# Side-chain replacements in a minibinder against a sigma-70 region 2 protein

The target is an RNA polymerase sigma-70 region 2 domain-containing protein from Cytophagales, possibly one domain of the full protein. Its binding site lies on helices and combines aromatic and aliphatic side chains with acidic and basic ones.

Target sequence: MKNDQLFWQKLVQGDKKVVEEIFQLNVPVLFKYGRRFSDDDRLIDECILHVFLDIWKNRLQLKDEGQIKLFLMKKLRQKIESKEQGTQLRRA

The binder is a helical miniprotein of 94 residues.

Starting sequence: MAKYARKFFDALDEAENIDEIYIVIPIALDVFKKYSREAGIKEDSPAYLEVMREYRKFYAASSAQDGKPFNPKVVEEVREQGRKVLNLIFGTLA

Co-folded model of the target and the binder:
């Protein structure tokens, strides 16, 4: 999807197919970006899954969040960091 | 692979409607395609083709519900179809 404003509009309208389209267009870039924060490819894939589930579940609160790619990268980093933070806390 | 598969099965079980199920299963298919290449599982193999056939059934069933009223019985039917896809994906990758 080339029009980010149209993506946010369709998402709020409940168009789940736009989520799949954005996933397919962005998963290679997201995975490469996730490798900057984790060596665990399976963790990165898990985090990507939850980013897209959260986007769907919270869609009514995600009006016009700006550029989709940047939004996805920010959410992925937050998910990966959250997982690593939890691991650190358990090692005590 | 078993711990990894659990994350997808948990997400499927926690889904409350067909739209959430429809987000989980395509992502699992992308995972299947990536790790099949790494494992040397060819796209024309019987196992790979069976995953794709079951995915197409799931996709048709979930898409047929677009615009229809919520029906918990249908949600569970689509969830079961999604579970078949996950079982095939992670059984093949095992």
């Amino acid at each position: 999807m080339k029009n980010d404003q149209l993506f946010w509009q369709k998402l709020v309208q409940g168009d789940k197919k736009v989520v799949e389209e954005i996933f397919q267009l962005n998963v290679p870039v997201l995975f490469k970006y996730g490798r900057r924060f984790s060596d665990d490819d399976r963790l990165i894939d898990e985090c990507i899954l939850h980013v897209f589930l959260d986007i769907w579940k919270n869609r009514l609160q995600l009006k016009d969040e700006g550029q989709i790619k940047l939004f996805l990268m920010k959410k992925l980093r937050q998910k990966i960091e959250s997982k690593e933070q939890g691991t650190q806390l358990r090692r005590a | 692979m078993a711990k990894y598969a659990r994350k997808f099965f948990d997400a499927l079980d926690e889904a409350e409607n067909i739209d959430e199920i429809y987000i989980v299963i395509p992502i699992a298919l992308d995972v299947f395609k990536k790790y099949s290449r790494e494992a040397g599982i060819k796209e024309d193999s019987p196992a790979y083709l069976e995953v794709m056939r079951e995915y197409r059934k799931f996709y048709a069933a979930s898409s047929a519900q677009d615009g229809k009223p919520f029906n918990p019985k249908v949600v569970e039917e689509v969830r079961e179809q999604g579970r078949k896809v996950l079982n095939l994906i992670f059984g093949t990758l095992a």

Every verdict on binding comes from a prediction, and the structures too are computed, not measured. Each step makes one or more replacements in the current lead, the best design so far, and is judged against it.

## Step 1: I27V

Binder Ile27, in helix 2, rests against target Phe23 and Leu49. What happens when it is shortened to valine?

Result: The ranking is about the same, and the starting design remains the current lead. Valine keeps both contacts, which suggests that the extra carbon is dispensable.

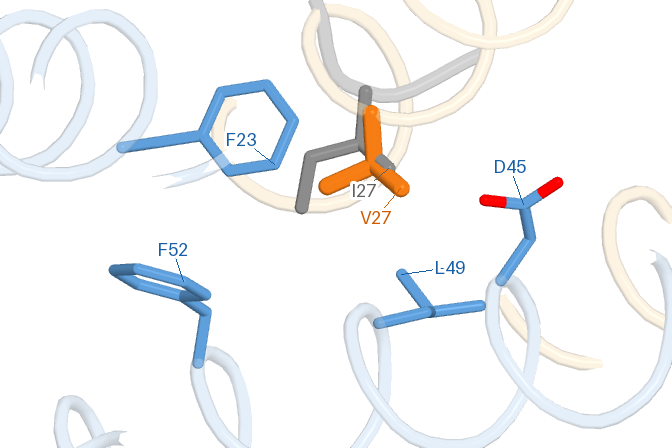
I27V beside target Phe23 and Leu49, with the old side chain gray, the new one orange and target residues blue. Dashes in these pictures mark polar contacts in a single prediction; only those that persist from model to model count as bonds in the text.

## Step 2: S62A

Binder Ser62, in helix 3, only grazes target Lys16. How does alanine compare?

Result: The calculation has no clear preference, so serine stays. Alanine makes no lasting target contact, and the hydroxyl probably contributes little.

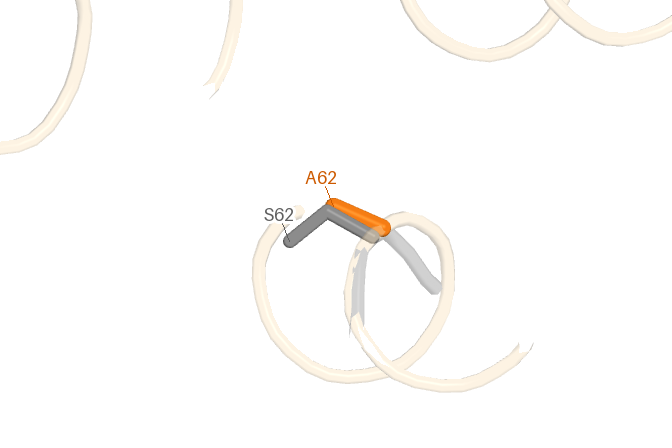
S62A, with no target residue near enough to be drawn.

## Step 3: E20D/D30L

In helix 2, binder Glu20 lies against target Lys57, and binder Asp30 against target Phe23. What follows when they become aspartate and leucine?

Result: The pair ranks worse and is dropped. Binder Asp20 trades the lysine contact for a hydrogen bond to target Trp56, while the leucine meets target Phe23 and Gln24. Either replacement could be responsible.

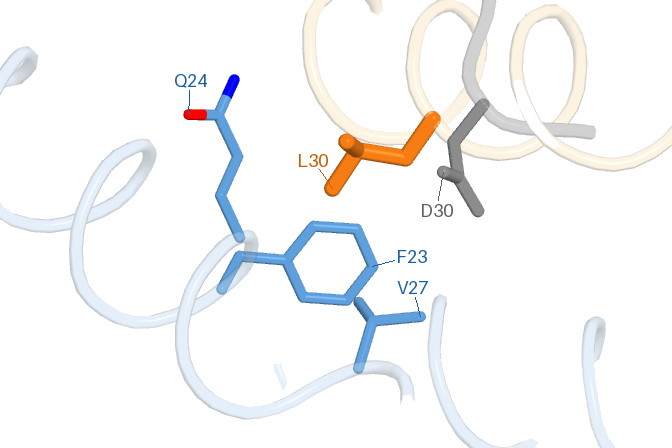
D30L with target Phe23, Gln24 and Val27.

## Step 4: Y22F/I27V

Binder Tyr22, in helix 2, touches target Lys16 and Lys17 and hydrogen-bonds to target Glu20. How does phenylalanine fare there, together with valine for binder Ile27 over target Phe23 and Leu49?

Result: This variant is predicted to bind better and becomes the current lead. The ring keeps both lysines and lies against target Glu20 without the hydrogen bond. Valine retains its partners, and binder Asp30 gains contact with target Val27. Since I27V alone is neutral, removing the hydroxyl probably matters more, though the two may cooperate.

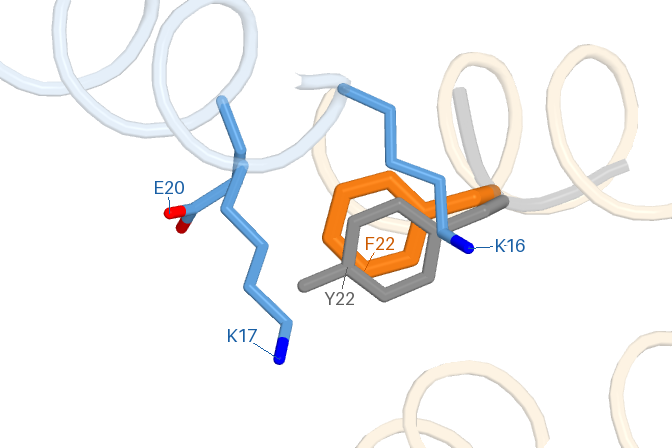
Y22F with target Lys16, Lys17 and Glu20.

## Step 5: E20D

Binder Glu20 leans on target Lys57. What does aspartate, with the same charge and one less methylene, do by itself?

Result: It ranks far worse and is rejected. The binder cannot be placed reliably, so no new contacts can be read. Glutamate's reach may be what counts, which would also fit step 3.

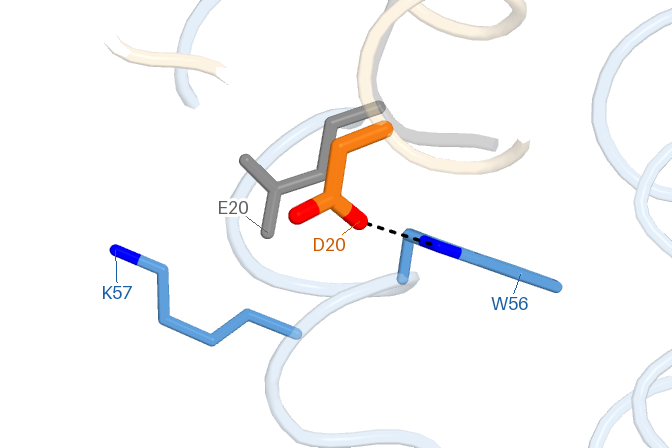
E20D with target Trp56 and Lys57.

## Step 6: P26I

Binder Pro26 sits within helix 2, against target Glu20. What is the effect of isoleucine here?

Result: The calculation strongly favors it, and it joins the current lead. Isoleucine still contacts target Glu20, and binder Tyr59 now does too, while binder Val24 loses a contact with target Leu49. Proline lacks the backbone NH needed for helical hydrogen bonding, so a more regular helix is a plausible explanation.

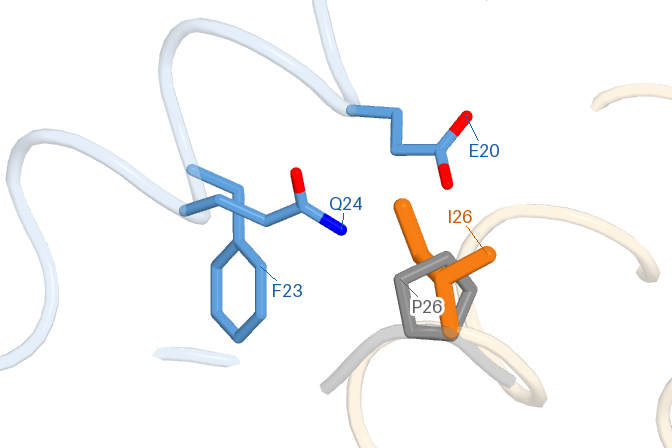
P26I with target Glu20, Phe23 and Gln24.

## Step 7: D19M/V24L

In helix 2, binder Asp19 forms a salt bridge with target Lys16 and touches target Trp56, while binder Val24 meets target Leu53. How do methionine and leucine compare?

Result: Together they are expected to hurt, and neither is kept. Methionine adds target Val19 but cannot form the salt bridge, and leucine shifts to target Leu49. Binder Phe8 loses that same partner, and binder Tyr35 loses its hydrogen bond to target Asp45. Lost charge pairing or crowding could be the cause.

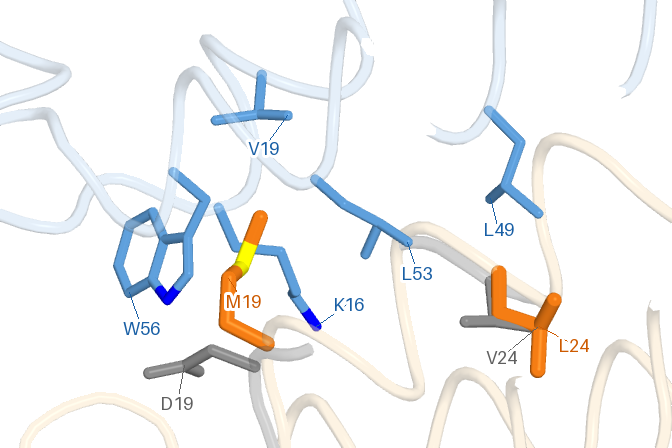
D19M/V24L with target Lys16, Val19, Leu49, Leu53 and Trp56.

## Step 8: S63P

Binder Ser63, in helix 3, hydrogen-bonds to target Lys17. What happens with proline in its place?

Result: Predicted binding is far worse, so serine stays. The hydrogen bond disappears, as do binder Asp19's salt bridge to target Lys16 and binder Phe22's contact with target Lys17. Proline may distort the helix and unsettle the residues around both lysines.

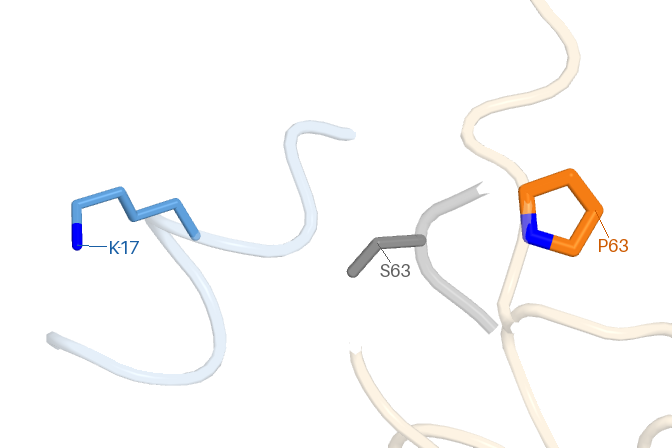
S63P with target Lys17.

## Step 9: K73E

Binder Lys73, in helix 4, has no persistent target contact. Does reversing its charge with glutamate change the ranking?

Result: The ranking hardly moves, and lysine is retained. Glutamate also stays clear of the target, which likely explains the indifference.

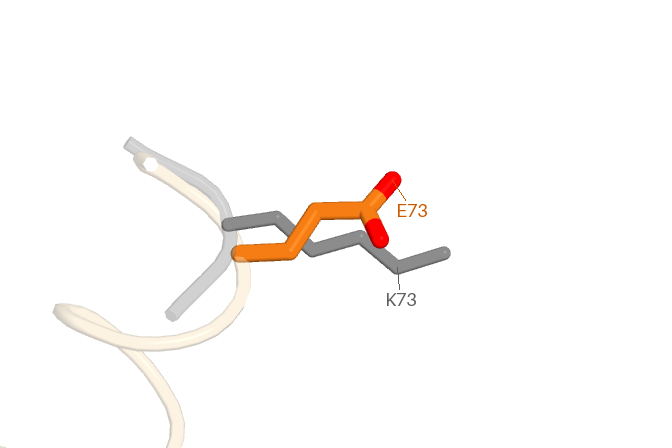
K73E, with no target residue within drawing distance.

## Step 10: Y4L

Binder Tyr4, in helix 1, lies against target Arg42 and Asp45, hydrogen-bonding to the latter. How does leucine fare?

Result: Leucine ranks better and enters the current lead. It gives up the hydrogen bond but keeps both neighbors and adds target Glu46, while binder Tyr35 settles against target Asp45. A smaller side chain may fit more closely along the carbon portions of these charged residues.

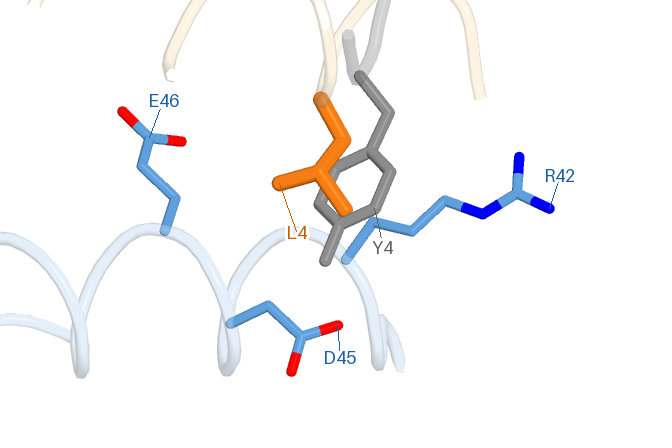
Y4L with target Arg42, Asp45 and Glu46.

## Step 11: L4E/V27H

Binder Leu4 contacts target Arg42, Asp45 and Glu46, and binder Val27 contacts target Phe23 and Leu49. What do glutamate and histidine do in their places?

Result: The pair is strongly disfavored by the calculation and is discarded. No dependable binding arrangement emerges. Glutamate may repel the target's two acids, and histidine may be too polar or bulky for the hydrophobic patch, but their effects cannot be separated.

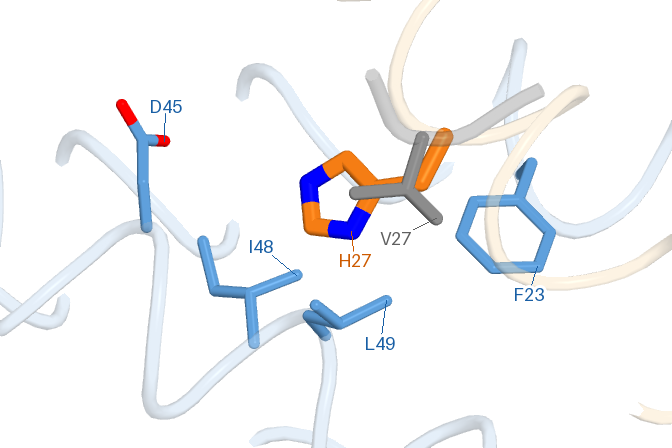
V27H with target Phe23, Asp45, Ile48 and Leu49.

## Step 12: Y35L

Binder Tyr35, in helix 2, touches and hydrogen-bonds to target Asp45. What if it becomes leucine?

Result: Predicted binding is about the same, and tyrosine stays. Leucine contacts target Arg42 instead, and binder Lys34 now lies near that like charge. The hydrogen bond appears replaceable, perhaps because the new packing compensates.

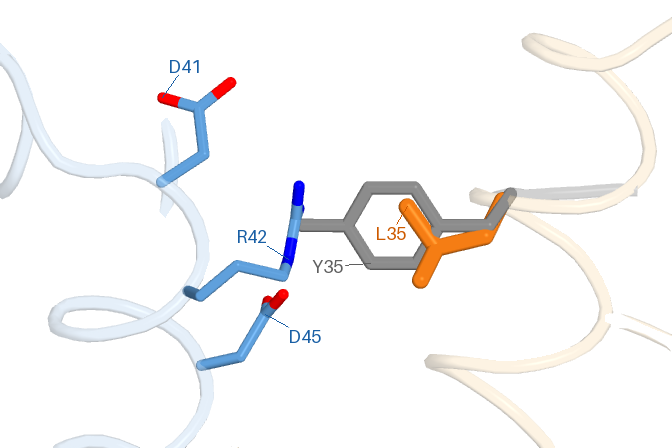
Y35L with target Asp41, Arg42 and Asp45.

## Step 13: K7H/F8V

In helix 1, binder Lys7 forms a salt bridge with target Glu46 but also sits near target Lys83. Binder Phe8 rests on target Leu49. How do histidine and valine compare?

Result: The variant ranks roughly level with the current lead and is not adopted. Histidine hydrogen-bonds to target Glu46, and valine only brushes target Leu49. Relief of the repulsion between lysines might offset the reduced contact.

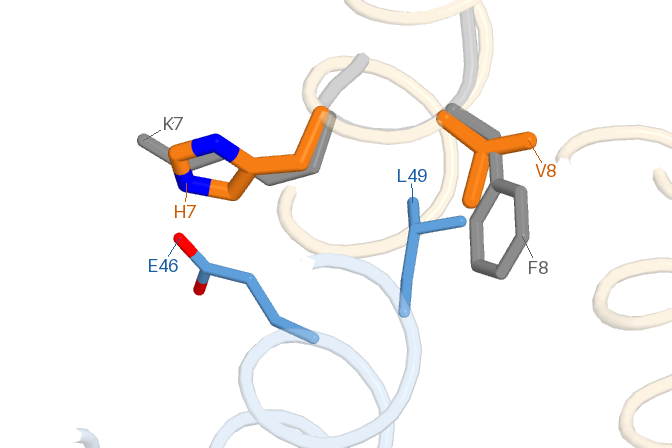
K7H/F8V with target Glu46 and Leu49.

## Step 14: F8W/S62W

Binder Phe8 meets target Leu49, and binder Ser62 just reaches target Lys16. What happens with tryptophan at both positions?

Result: The design ranks far worse and is set aside. Binder Trp8 spreads over target Asp45, Glu46 and Leu49, and binder Trp62 lies against target Lys16. However, binder Leu4 loses both acids, and binder Phe22 loses target Lys17. One or both large rings may displace well-fitted neighbors.

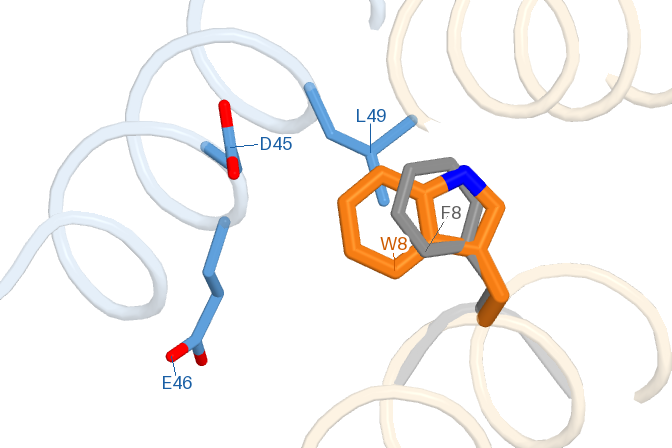
F8W with target Asp45, Glu46 and Leu49.

## Step 15: S62V

Binder Ser62 makes marginal contact with target Lys16. Does branched, nonpolar valine make a difference?

Result: It is expected neither to help nor to hurt, and serine remains. Valine's contact is equally faint, and binder Ser63 loses its hydrogen bond to target Lys17. That bond alone therefore seems unlikely to explain step 8.

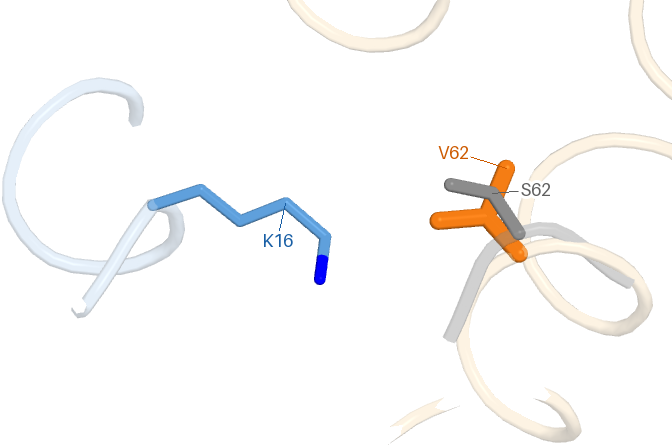
S62V with target Lys16.

## Step 16: S62V/S63D

Binder Ser62 skims target Lys16, and binder Ser63 hydrogen-bonds to target Lys17. What comes of valine and aspartate here?

Result: The calculation rates the two designs about equally, and the current lead stands. The new aspartate forms a salt bridge with target Lys17, while binder Asp66, in a loop, loses its own. One charge pair apparently substitutes for another.

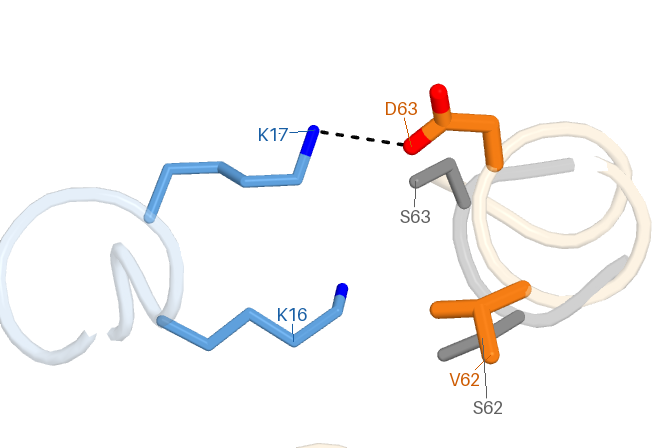
S62V/S63D with target Lys16 and Lys17.

## Step 17: F8S/Y35T

Binder Phe8 contacts target Leu49, and binder Tyr35 contacts target Asp45. How do serine and threonine perform?

Result: The variant is predicted to bind worse and is not kept. Serine has no stable target contact, threonine scarcely reaches target Arg42, and binder Lys7 loses its salt bridge to target Glu46. Valine and leucine are tolerated at these respective positions in steps 13 and 12, so two small polar residues may leave too little packing surface.

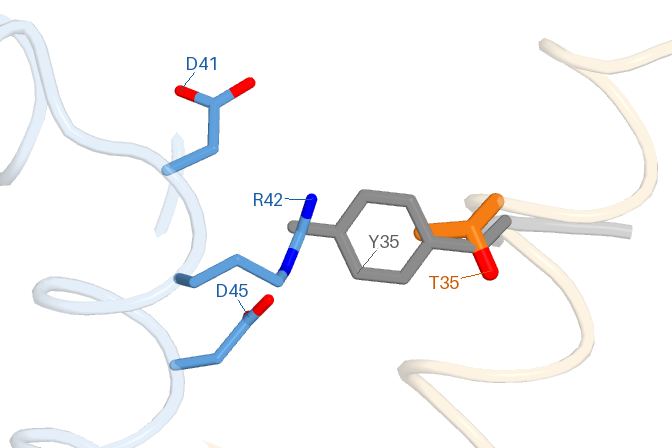
Y35T with target Asp41, Arg42 and Asp45.

## Step 18: I23Q/V27K

Binder Ile23, in helix 2, sits among target Val19, Phe52, Leu53 and Trp56. One turn along, binder Val27 meets target Phe23 and Leu49. What do glutamine and lysine do here?

Result: They are expected to hurt greatly and are rejected. The modelled complex is too uncertain to show contacts. Burying an amide or a charge against hydrophobic residues is costly, which is the likely reason, though neither replacement is tested alone.

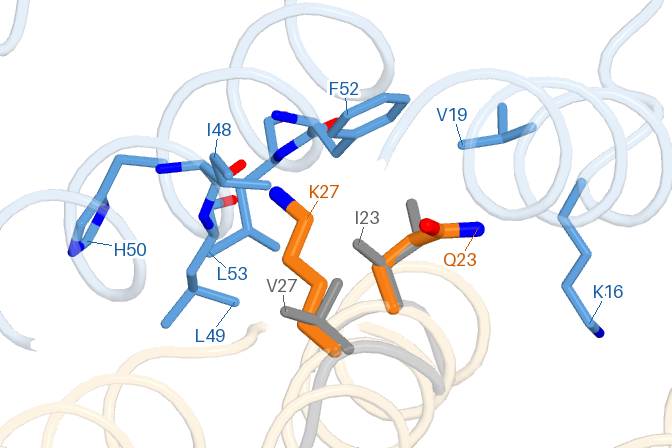
I23Q/V27K laid onto the earlier design's pose, with target Val19, Leu49, Phe52 and Leu53.

## Step 19: L4I/A11V

In helix 1, binder Leu4 touches target Arg42, Asp45 and Glu46, while binder Ala11 grazes target Leu49 and Leu53. How do isoleucine and valine compare?

Result: The ranking is essentially unchanged, so neither is carried forward. Isoleucine loses target Asp45, while valine makes fuller contact with target Leu49. The loss and gain may cancel.

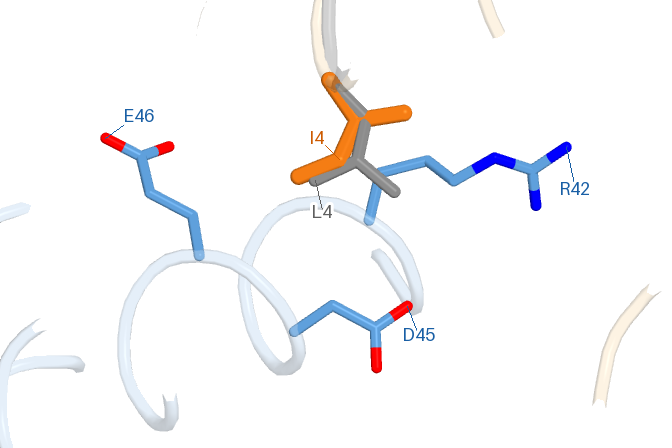
L4I with target Arg42, Asp45 and Glu46.

## The best design: Y4L/Y22F/P26I/I27V

The lead from step 10 is the best overall. It ranks far better than the start, and its interface is predicted with confidence.

Final sequence: MAKLARKFFDALDEAENIDEIFIVIIVALDVFKKYSREAGIKEDSPAYLEVMREYRKFYAASSAQDGKPFNPKVVEEVREQGRKVLNLIFGTLA

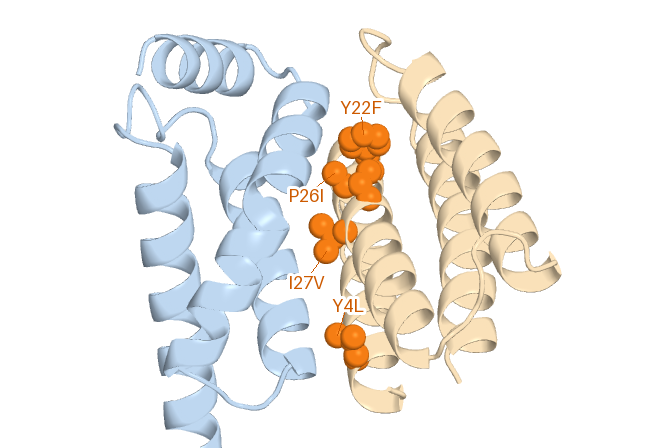
The whole final complex, with the target pale blue, the binder pale orange and the side chains that differ from the start as orange spheres.

## What this target wants from a binder

The predictions favor a hydrophobic center on binder helix 2. Binder Ile23 fits among target Val19, Phe52, Leu53 and Trp56, and valine or isoleucine at binder position 27 covers target Phe23 and Leu49. Nearby, isoleucine is strongly preferred to proline at binder position 26, and binder Phe22, tested together with I27V, suits target Lys16, Lys17 and Glu20.

Around this center, the favored design pairs binder Asp19 and Asp66 with target Lys16, binder Asp66 with target Lys17, and binder Lys34 with target Asp45. Binder Glu20 seems to need its full length beside target Lys57. Binder position 4 does best with leucine or a similar aliphatic residue, while positions 8 and 35 accept some smaller hydrophobic side chains.

The calculation disfavors proline at binder position 63 and aspartate at 20. Paired replacements, where blame is less certain, also warn against polar or charged residues in the hydrophobic center, an acid at 4, methionine at 19 with leucine at 24, tryptophans at 8 and 62, and small polar residues at 8 and 35.